# Side-chain edits in a minibinder against a conserved Enterobacterales protein

The target is a conserved protein from Enterobacterales.

Target sequence: MKKVLIAGFISLAAGAFSFSAHAQQGGWNTNLTGPSFQYKGALASSPALLPPSGLGVTAAQSVTVIYWRYQLKSPAPIDLAVKLCAANRCVNLDGASGQTYGLQGVPANSEFRMLFYVPGSGRMVTSVDVASNEISVNYK

Starting binder sequence: SEAAKRKARKYFEFFAEQVDDFYVDGDAFIESYAQVMLGSSAIRDDPEVAAEFARLVEEYRRARQ

This is the structural model for those sequences.
């Protein structure tokens, strides 16, 4: 029986547990640096936040919850606005870390970006330098 | 093509919605956000979609003067 594992397929007949929708559940994490900007009134974007290569995440899988965090090198300007966006849906981010269901249902292999904006015009005394943008994307 | 125009209009409508959500009227914001969207693979990888999106953004900028 042992390597027969053939039978093992059968037994993997309990197999409902081994390959059903659960085999498609998962998560991925990415952390990238940037942007840096010093002018109010213009939008600045992180690099594209994508699944690490080789994970096999596809558009057939859908986001459930995203845990997010960004870190700045200096204190945030009071009126800094931050969004997390997929291709055609964004959510506002309150604070510097949290979780969101607002991107539920987008393809799990979406290209995400954090978008940063300080209202107004003119050059800030201290640049906004984003040291880290991290997302942990859970999907089913 | 007509399919490319429909796709570009979809992304443009999303763009315009985000401009309204930020409550901004400045040309610098509109231009910088349009460049972010033109850099996304969804738009960048199809030159016909990218060209039509850019055209719609320019129409939008002129209409806001």
């Amino acid at each position: 029986m042992k390597k027969v594992l053939i039978a093992g397929f059968i037994s993997l007949a309990a197999g409902a547990f081994s390959f059903s929708a659960h085999a498609q559940q998962g998560g991925w994490n990415t952390n990238l640096t940037g942007p840096s900007f010093q002018y109010k009134g213009a939008l600045a974007s992180s690099p594209a936040l994508l699944p690490p290569s080789g994970l096999g995440v596809t558009a057939a899988q859908s986001v459930t919850v995203i845990y997010w965090r960004y870190q700045l090198k200096s204190p945030a300007p009071i009126d800094l606005a931050v969004k997390l966006c997929a291709a055609n849906r964004c959510v506002n981010l309150d604070g510097a870390s949290g979780q969101t269901y607002g991107l539920q249902g987008v393809p799990a292999n979406s290209e995400f970006r954090m978008l940063f904006y300080v209202p107004g015009s003119g050059r800030m005394v201290t640049s906004v330098d984003v040291a880290s943008n991290e997302i942990s994307v859970n999907y089913k | 093509s007509e399919a490319a125009k429909r796709k570009a209009r979809k992304y443009f409508e999303f763009f315009a919605e985000q401009v309204d959500d930020f409550y901004v009227d400045g040309d610098a914001f509109i231009e910088s956000y349009a460049q972010v969207m033109l850099g996304s693979s969804a738009i960048r990888d199809d030159p016909e979609v990218a060209a039509e999106f850019a055209r719609l953004v320019e129409e939008y900028r002129r209409a806001r003067q």

All structures and binding effects here are computed rather than measured, and may be mistaken.

## Trial 1: D21L

Carrying D21L, the binder is predicted to bind about as well as the starting design. Asp21, in the binder's first helix, forms a salt bridge with target Lys83, whereas the uncharged leucine only grazes that lysine. The bridge appears dispensable in this setting, but replacing it gains nothing, and Asp21 stays.

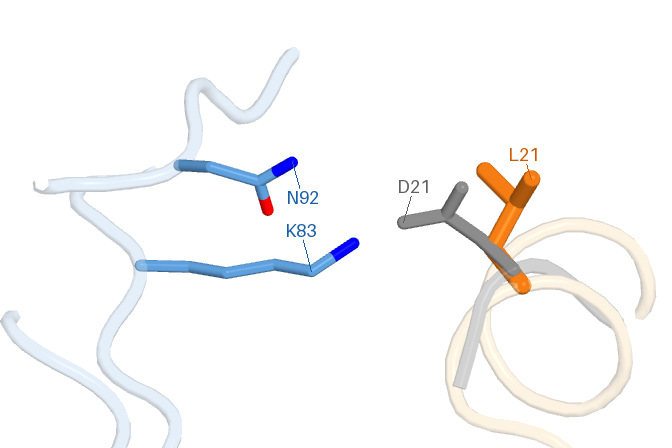
D21L, with the old side chain in gray, the new one in orange, and target Lys83 and Asn92 in blue. Each close-up shows one of several predicted models, with close polar atoms joined by dashes; a bond that most other predictions lack is treated as absent in the text.

## Trial 2: V36A

In the V36A variant, predicted binding is far weaker than in the starting design. Val36, in the binder's second helix, rests against target Ser45. With alanine, the binder cannot be placed reliably on the target. Losing two methyl groups may leave a gap in the packing, and Val36 is retained.

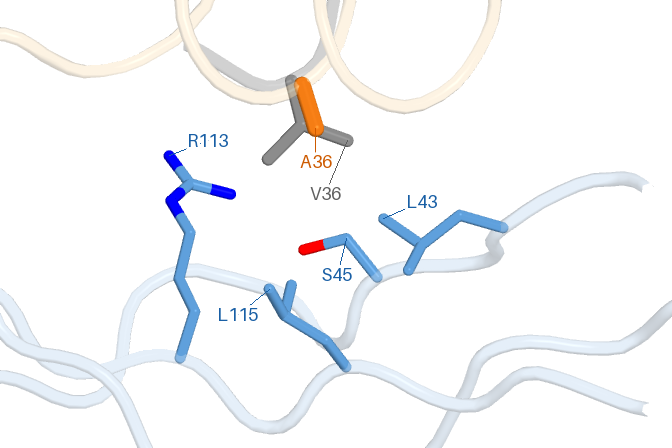
V36A with target Leu43, Ser45, Arg113 and Leu115.

## Trial 3: G39M

With G39M included, the binder is expected to track the starting design closely. Gly39, in the binder's second helix, has only marginal contact with target Arg113. Methionine also reaches toward target Glu111 but merely brushes both residues, which as charged side chains probably offer it little hydrophobic surface. The edit is not kept.

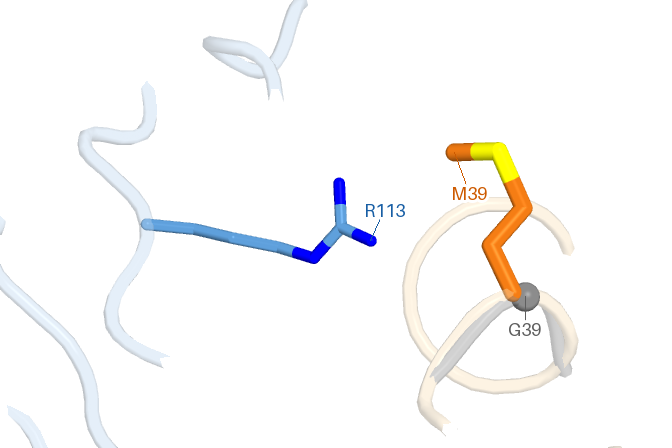
G39M with target Arg113.

## Trial 4: Y33N+S41L

Given Y33N+S41L, the variant is expected to fall far short of the starting design in binding. Tyr33, in the binder's second helix, lies against target Leu43 and Leu115, while Ser41, in its third, hydrogen-bonds to target Glu111 through both backbone and side chain. The edits remove an aromatic ring and the serine hydroxyl. Either loss could matter, but the variant has no dependable bound structure, and both edits are dropped.

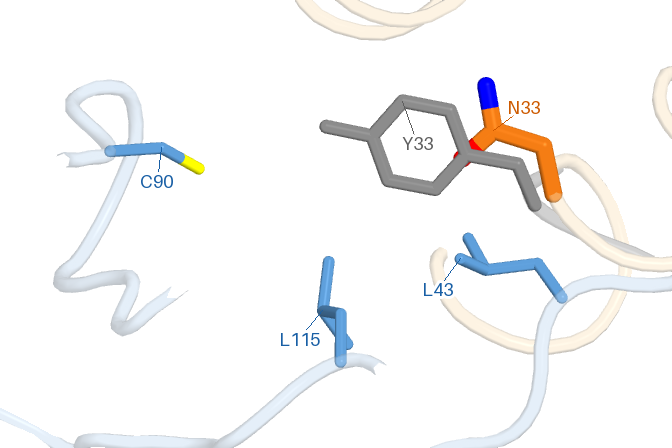
Y33N with target Leu43, Cys90 and Leu115.

## Trial 5: F29T+V36Y

The prediction for F29T+V36Y is that it probably binds far worse than the starting design. Phe29, in the binder's second helix, packs against target Leu43 and Tyr117 and shares a backbone hydrogen bond with target Gly41. Threonine offers much less nonpolar surface, and tyrosine at binder position 36 may crowd the area around target Ser45. The variant's placement is uncertain and the effects cannot be separated, so the starting design stands.

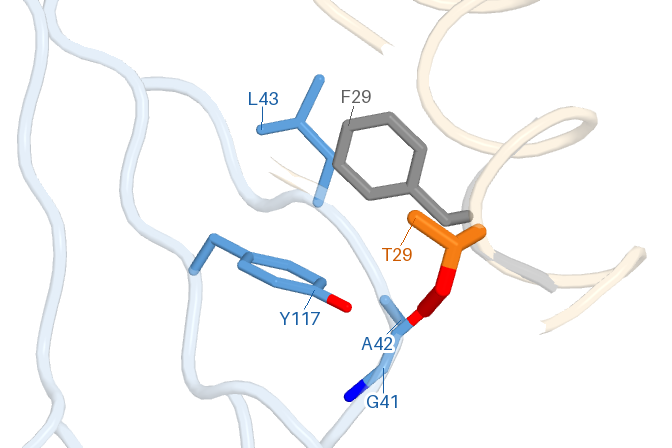
F29T with target Gly41, Ala42, Leu43 and Tyr117.

## Trial 6: V36Q

When modelled, V36Q neither helps nor hurts binding relative to the starting design. The glutamine leans on target Leu115 instead of Ser45, while binder Tyr33 loses its own contact with Leu115, so gain and loss may cancel. Compared with alanine, this suggests that position 36 needs some bulk but tolerates a polar tip. Valine remains.

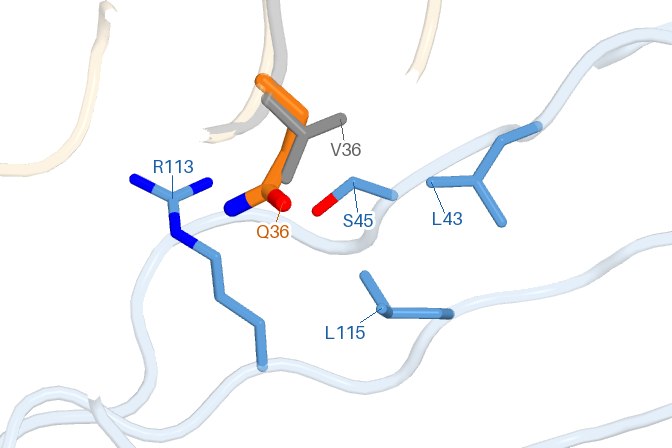
V36Q with target Leu43, Ser45, Arg113 and Leu115.

## Trial 7: F22W

Carrying F22W, the binder improves on the starting design in predicted binding. Phe22, in the binder's first helix, meets target Ala81, Lys83 and Tyr117. Tryptophan keeps these partners and extends to target Leu43 and Leu115, so its larger ring system probably covers this mostly nonpolar patch more fully.

Elsewhere, binder Ser32 gains contact with target Ala42, and binder Arg44 comes near target Arg113, a potentially repulsive pairing. The F22W variant becomes the best design so far.

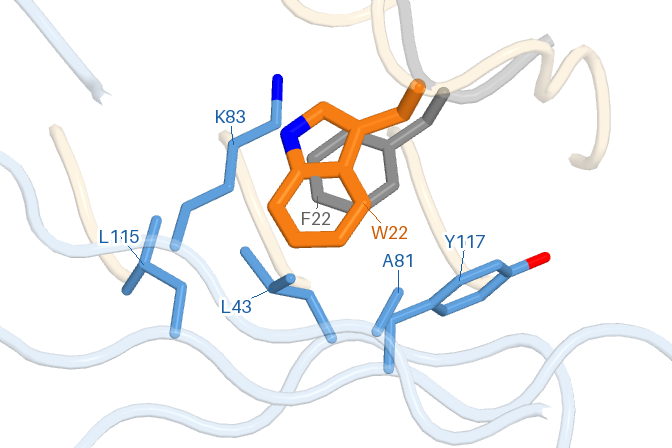
F22W with target Leu43, Ala81, Lys83, Leu115 and Tyr117.

## Trial 8: W22D

In the W22D variant, computed binding is far weaker than in the best design so far. Aspartate exchanges all of the tryptophan's packing for a salt bridge with target Lys83. Meanwhile, binder Asp21 loses its bridge to that lysine, and binder Gln18 stops packing against target Cys90. A relocated salt bridge seems poor compensation for uncovering the nonpolar patch, and Trp22 stays.

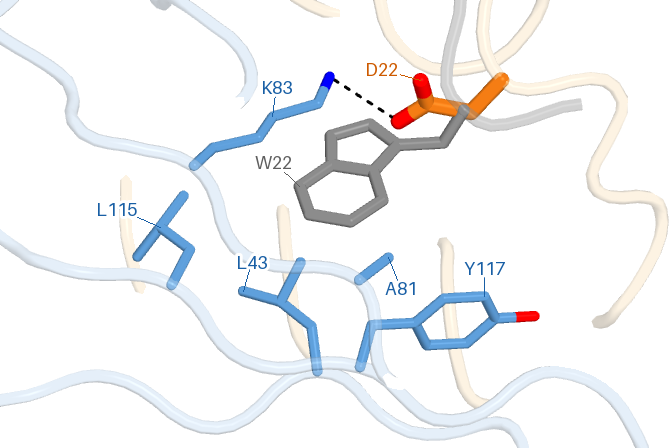
W22D with target Leu43, Ala81, Lys83, Leu115 and Tyr117.

## Trial 9: V24I

With V24I included, the binder is predicted to underperform the best design so far by a wide margin. Val24, in the loop between the binder's first two helices, sits against target Tyr117, and so does isoleucine. The contacts do not explain why an extra methyl group costs so much. Valine is kept.

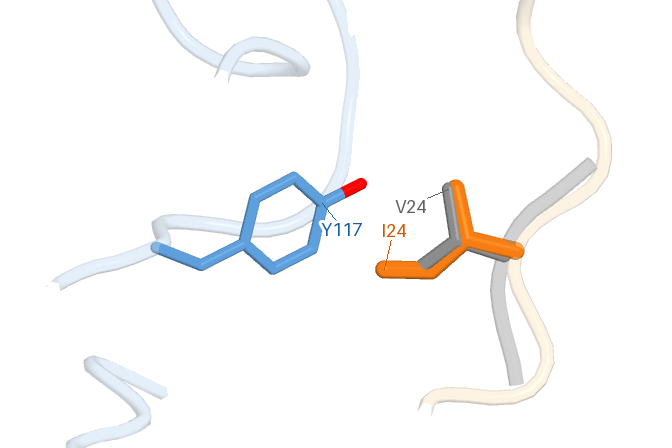
V24I with target Tyr117.

## Trial 10: D21W

Given D21W, the variant is expected to bind far less well than the best design so far. The salt bridge to target Lys83 gives way to a glancing contact, and binder Gln18 loses its packing against target Cys90. Leucine gave up the same bridge without penalty in the starting design, so the bulky ring may also be disturbing its neighbors. The edit is discarded.

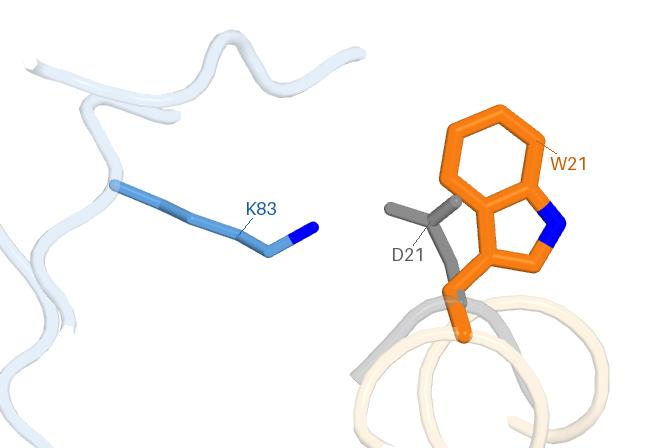
D21W with target Lys83.

## Trial 11: W22F+S41P

By prediction, W22F+S41P is probably a much worse binder than the best design so far. Phenylalanine no longer reaches target Leu43 and Leu115. Proline touches target Glu111 but loses the backbone hydrogen bond to it, consistent with having no amide hydrogen to donate. Binder Arg44 also moves away from target Arg113, which evidently does not make up for the losses. Both edits may contribute, and neither is kept.

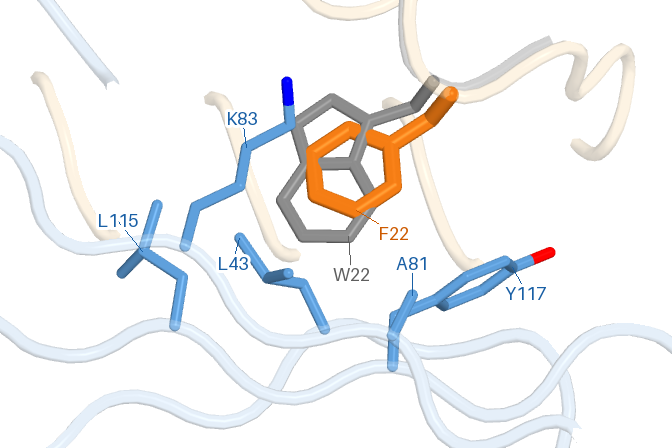
W22F with target Leu43, Ala81, Lys83, Leu115 and Tyr117.

## Trial 12: S41R

When modelled, S41R helps binding relative to the best design so far. In that design, binder Ser41 holds target Glu111 through a backbone hydrogen bond alone. Arginine preserves the bond, lays its long side chain against Glu111 and adds a hydrogen bond to the backbone of target Asn109. Its reach and donor groups appear to suit this polar target loop. The best design so far now carries F22W+S41R.

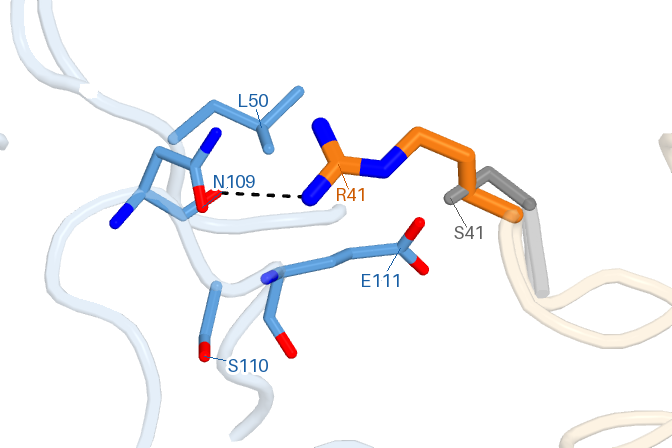
S41R with target Leu50, Asn109, Ser110 and Glu111.

## Trial 13: Y33F

Carrying Y33F, the binder is essentially unchanged in predicted binding from the best design so far. Phenylalanine keeps the tyrosine's contact with target Leu43 but not the one with Leu115. The hydroxyl therefore seems unnecessary, perhaps because binder Trp22 also covers target Leu115. With no gain from the edit, Tyr33 stays.

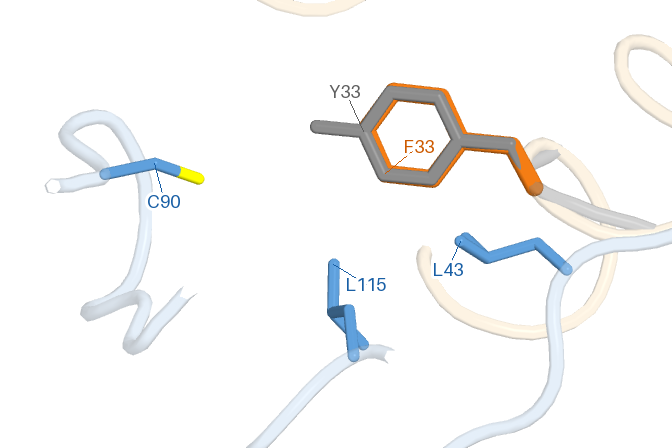
Y33F with target Leu43, Cys90 and Leu115.

## Trial 14: D21M

In the D21M variant, predicted binding is weaker than in the best design so far. Methionine gives up the salt bridge and scarcely reaches target Lys83. The neutral leucine edit did the same, so these contacts do not account for the difference. Side-chain shape may matter, as may the edits adopted since then. Asp21 is retained.

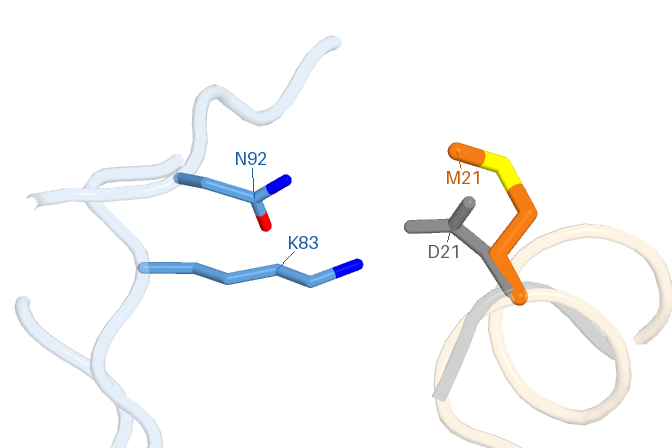
D21M with target Lys83 and Asn92.

## Trial 15: W22V+A28T

With W22V+A28T included, the binder is expected to bind less well than the best design so far. Valine makes no lasting contact with the target patch that tryptophan covers. At position 28, in the binder's second helix, threonine keeps alanine's contact with target Ala42 and adds Gly41. The missing ring is the likelier cause, though neither edit is tested alone. Both are set aside.

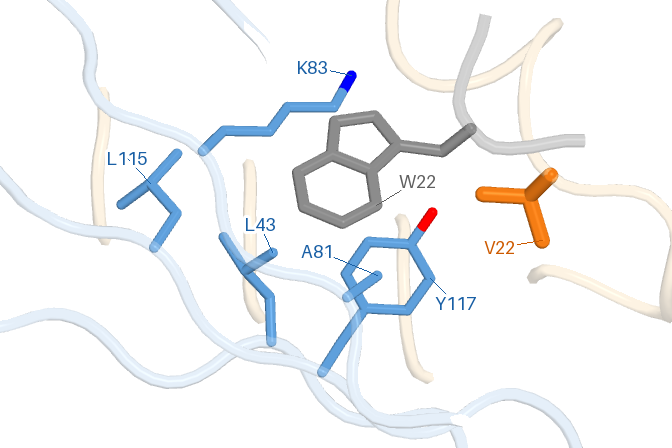
W22V with target Leu43, Ala81, Lys83, Leu115 and Tyr117.

## Trial 16: F29V

Given F29V, the variant is expected to fall short of the best design so far in binding. Valine preserves the backbone hydrogen bond with target Gly41 and the contact with Tyr117, but loses target Leu43. Spanning both side chains seems to take the reach of a larger residue, and binder Phe29 stays.

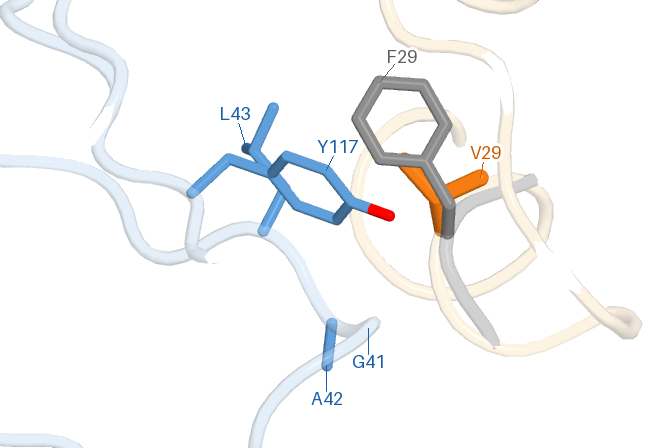
F29V with target Gly41, Ala42, Leu43 and Tyr117.

## Trial 17: Y23G+E31R

The prediction marks Y23G+E31R as probably a better binder than the best design so far. Binder position 23 lies in the loop after the first helix and position 31 in the second helix, and neither engages the target consistently before or after the edits. Binder Tyr33 even loses its contact with target Leu115, so the contacts do not explain the gain. Glycine may ease the loop's turn, or the charge reversal may alter the binder's electrostatics, but neither edit can be credited alone. Both are carried forward.

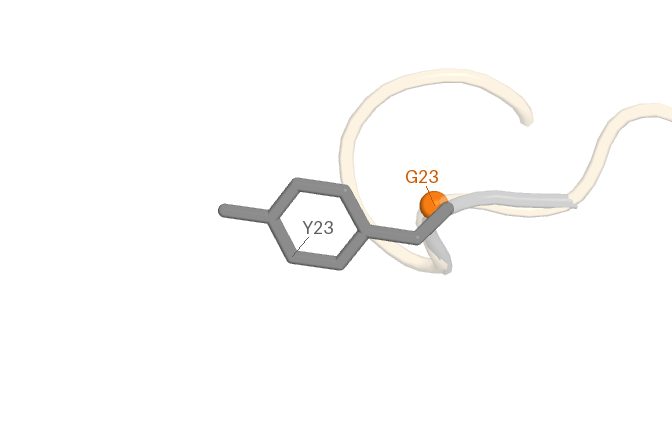
Y23G, with no target residue near enough to be drawn.

## The final design: F22W+Y23G+E31R+S41R

The best design of the series carries F22W+Y23G+E31R+S41R. It is predicted to bind far better than the starting design, and its interface is modelled with confidence.

Final binder sequence: SEAAKRKARKYFEFFAEQVDDWGVDGDAFIRSYAQVMLGSRAIRDDPEVAAEFARLVEEYRRARQ

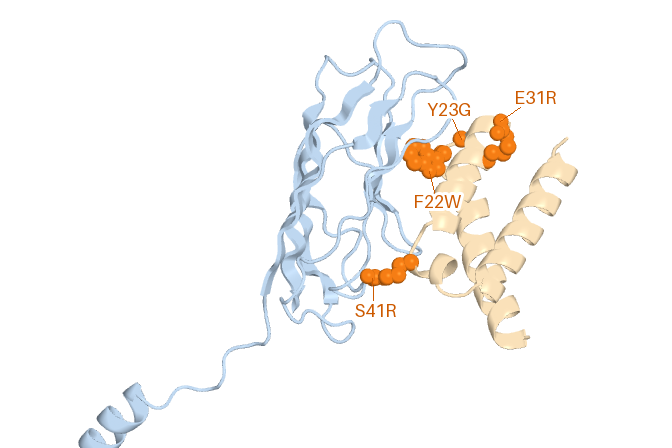
The final complex, with the target in pale blue, the binder in pale orange and the side chains that differ from the start as orange spheres.

## What this target wants from a binder

The predictions favor aromatic coverage of the target patch around Leu43, Ala81, Leu115 and Tyr117. Tryptophan does best among the residues tried at binder position 22, supported by phenylalanine at 29 and either tyrosine or phenylalanine at 33. Beside these rings, valine is preferred to isoleucine at binder position 24, and position 36 accepts valine or glutamine.

Around this core, the favored design makes polar contacts. Binder Gln18 and Asp21 engage target Lys83, while binder Phe29 and Ser32 hydrogen-bond to the target backbone at Gly41 and Leu43. At binder position 41, arginine is favored, reaching target Asn109 while keeping the backbone bond to Glu111. Binder Gly23 and Arg31 are supported only as a pair.

The predictions argue against small or charged residues at binder position 22, a smaller side chain at 29, alanine at 36, and methionine or tryptophan at 21. Asparagine at 33, tyrosine at 36 and leucine or proline at 41 also warrant caution, although each is seen only alongside another edit.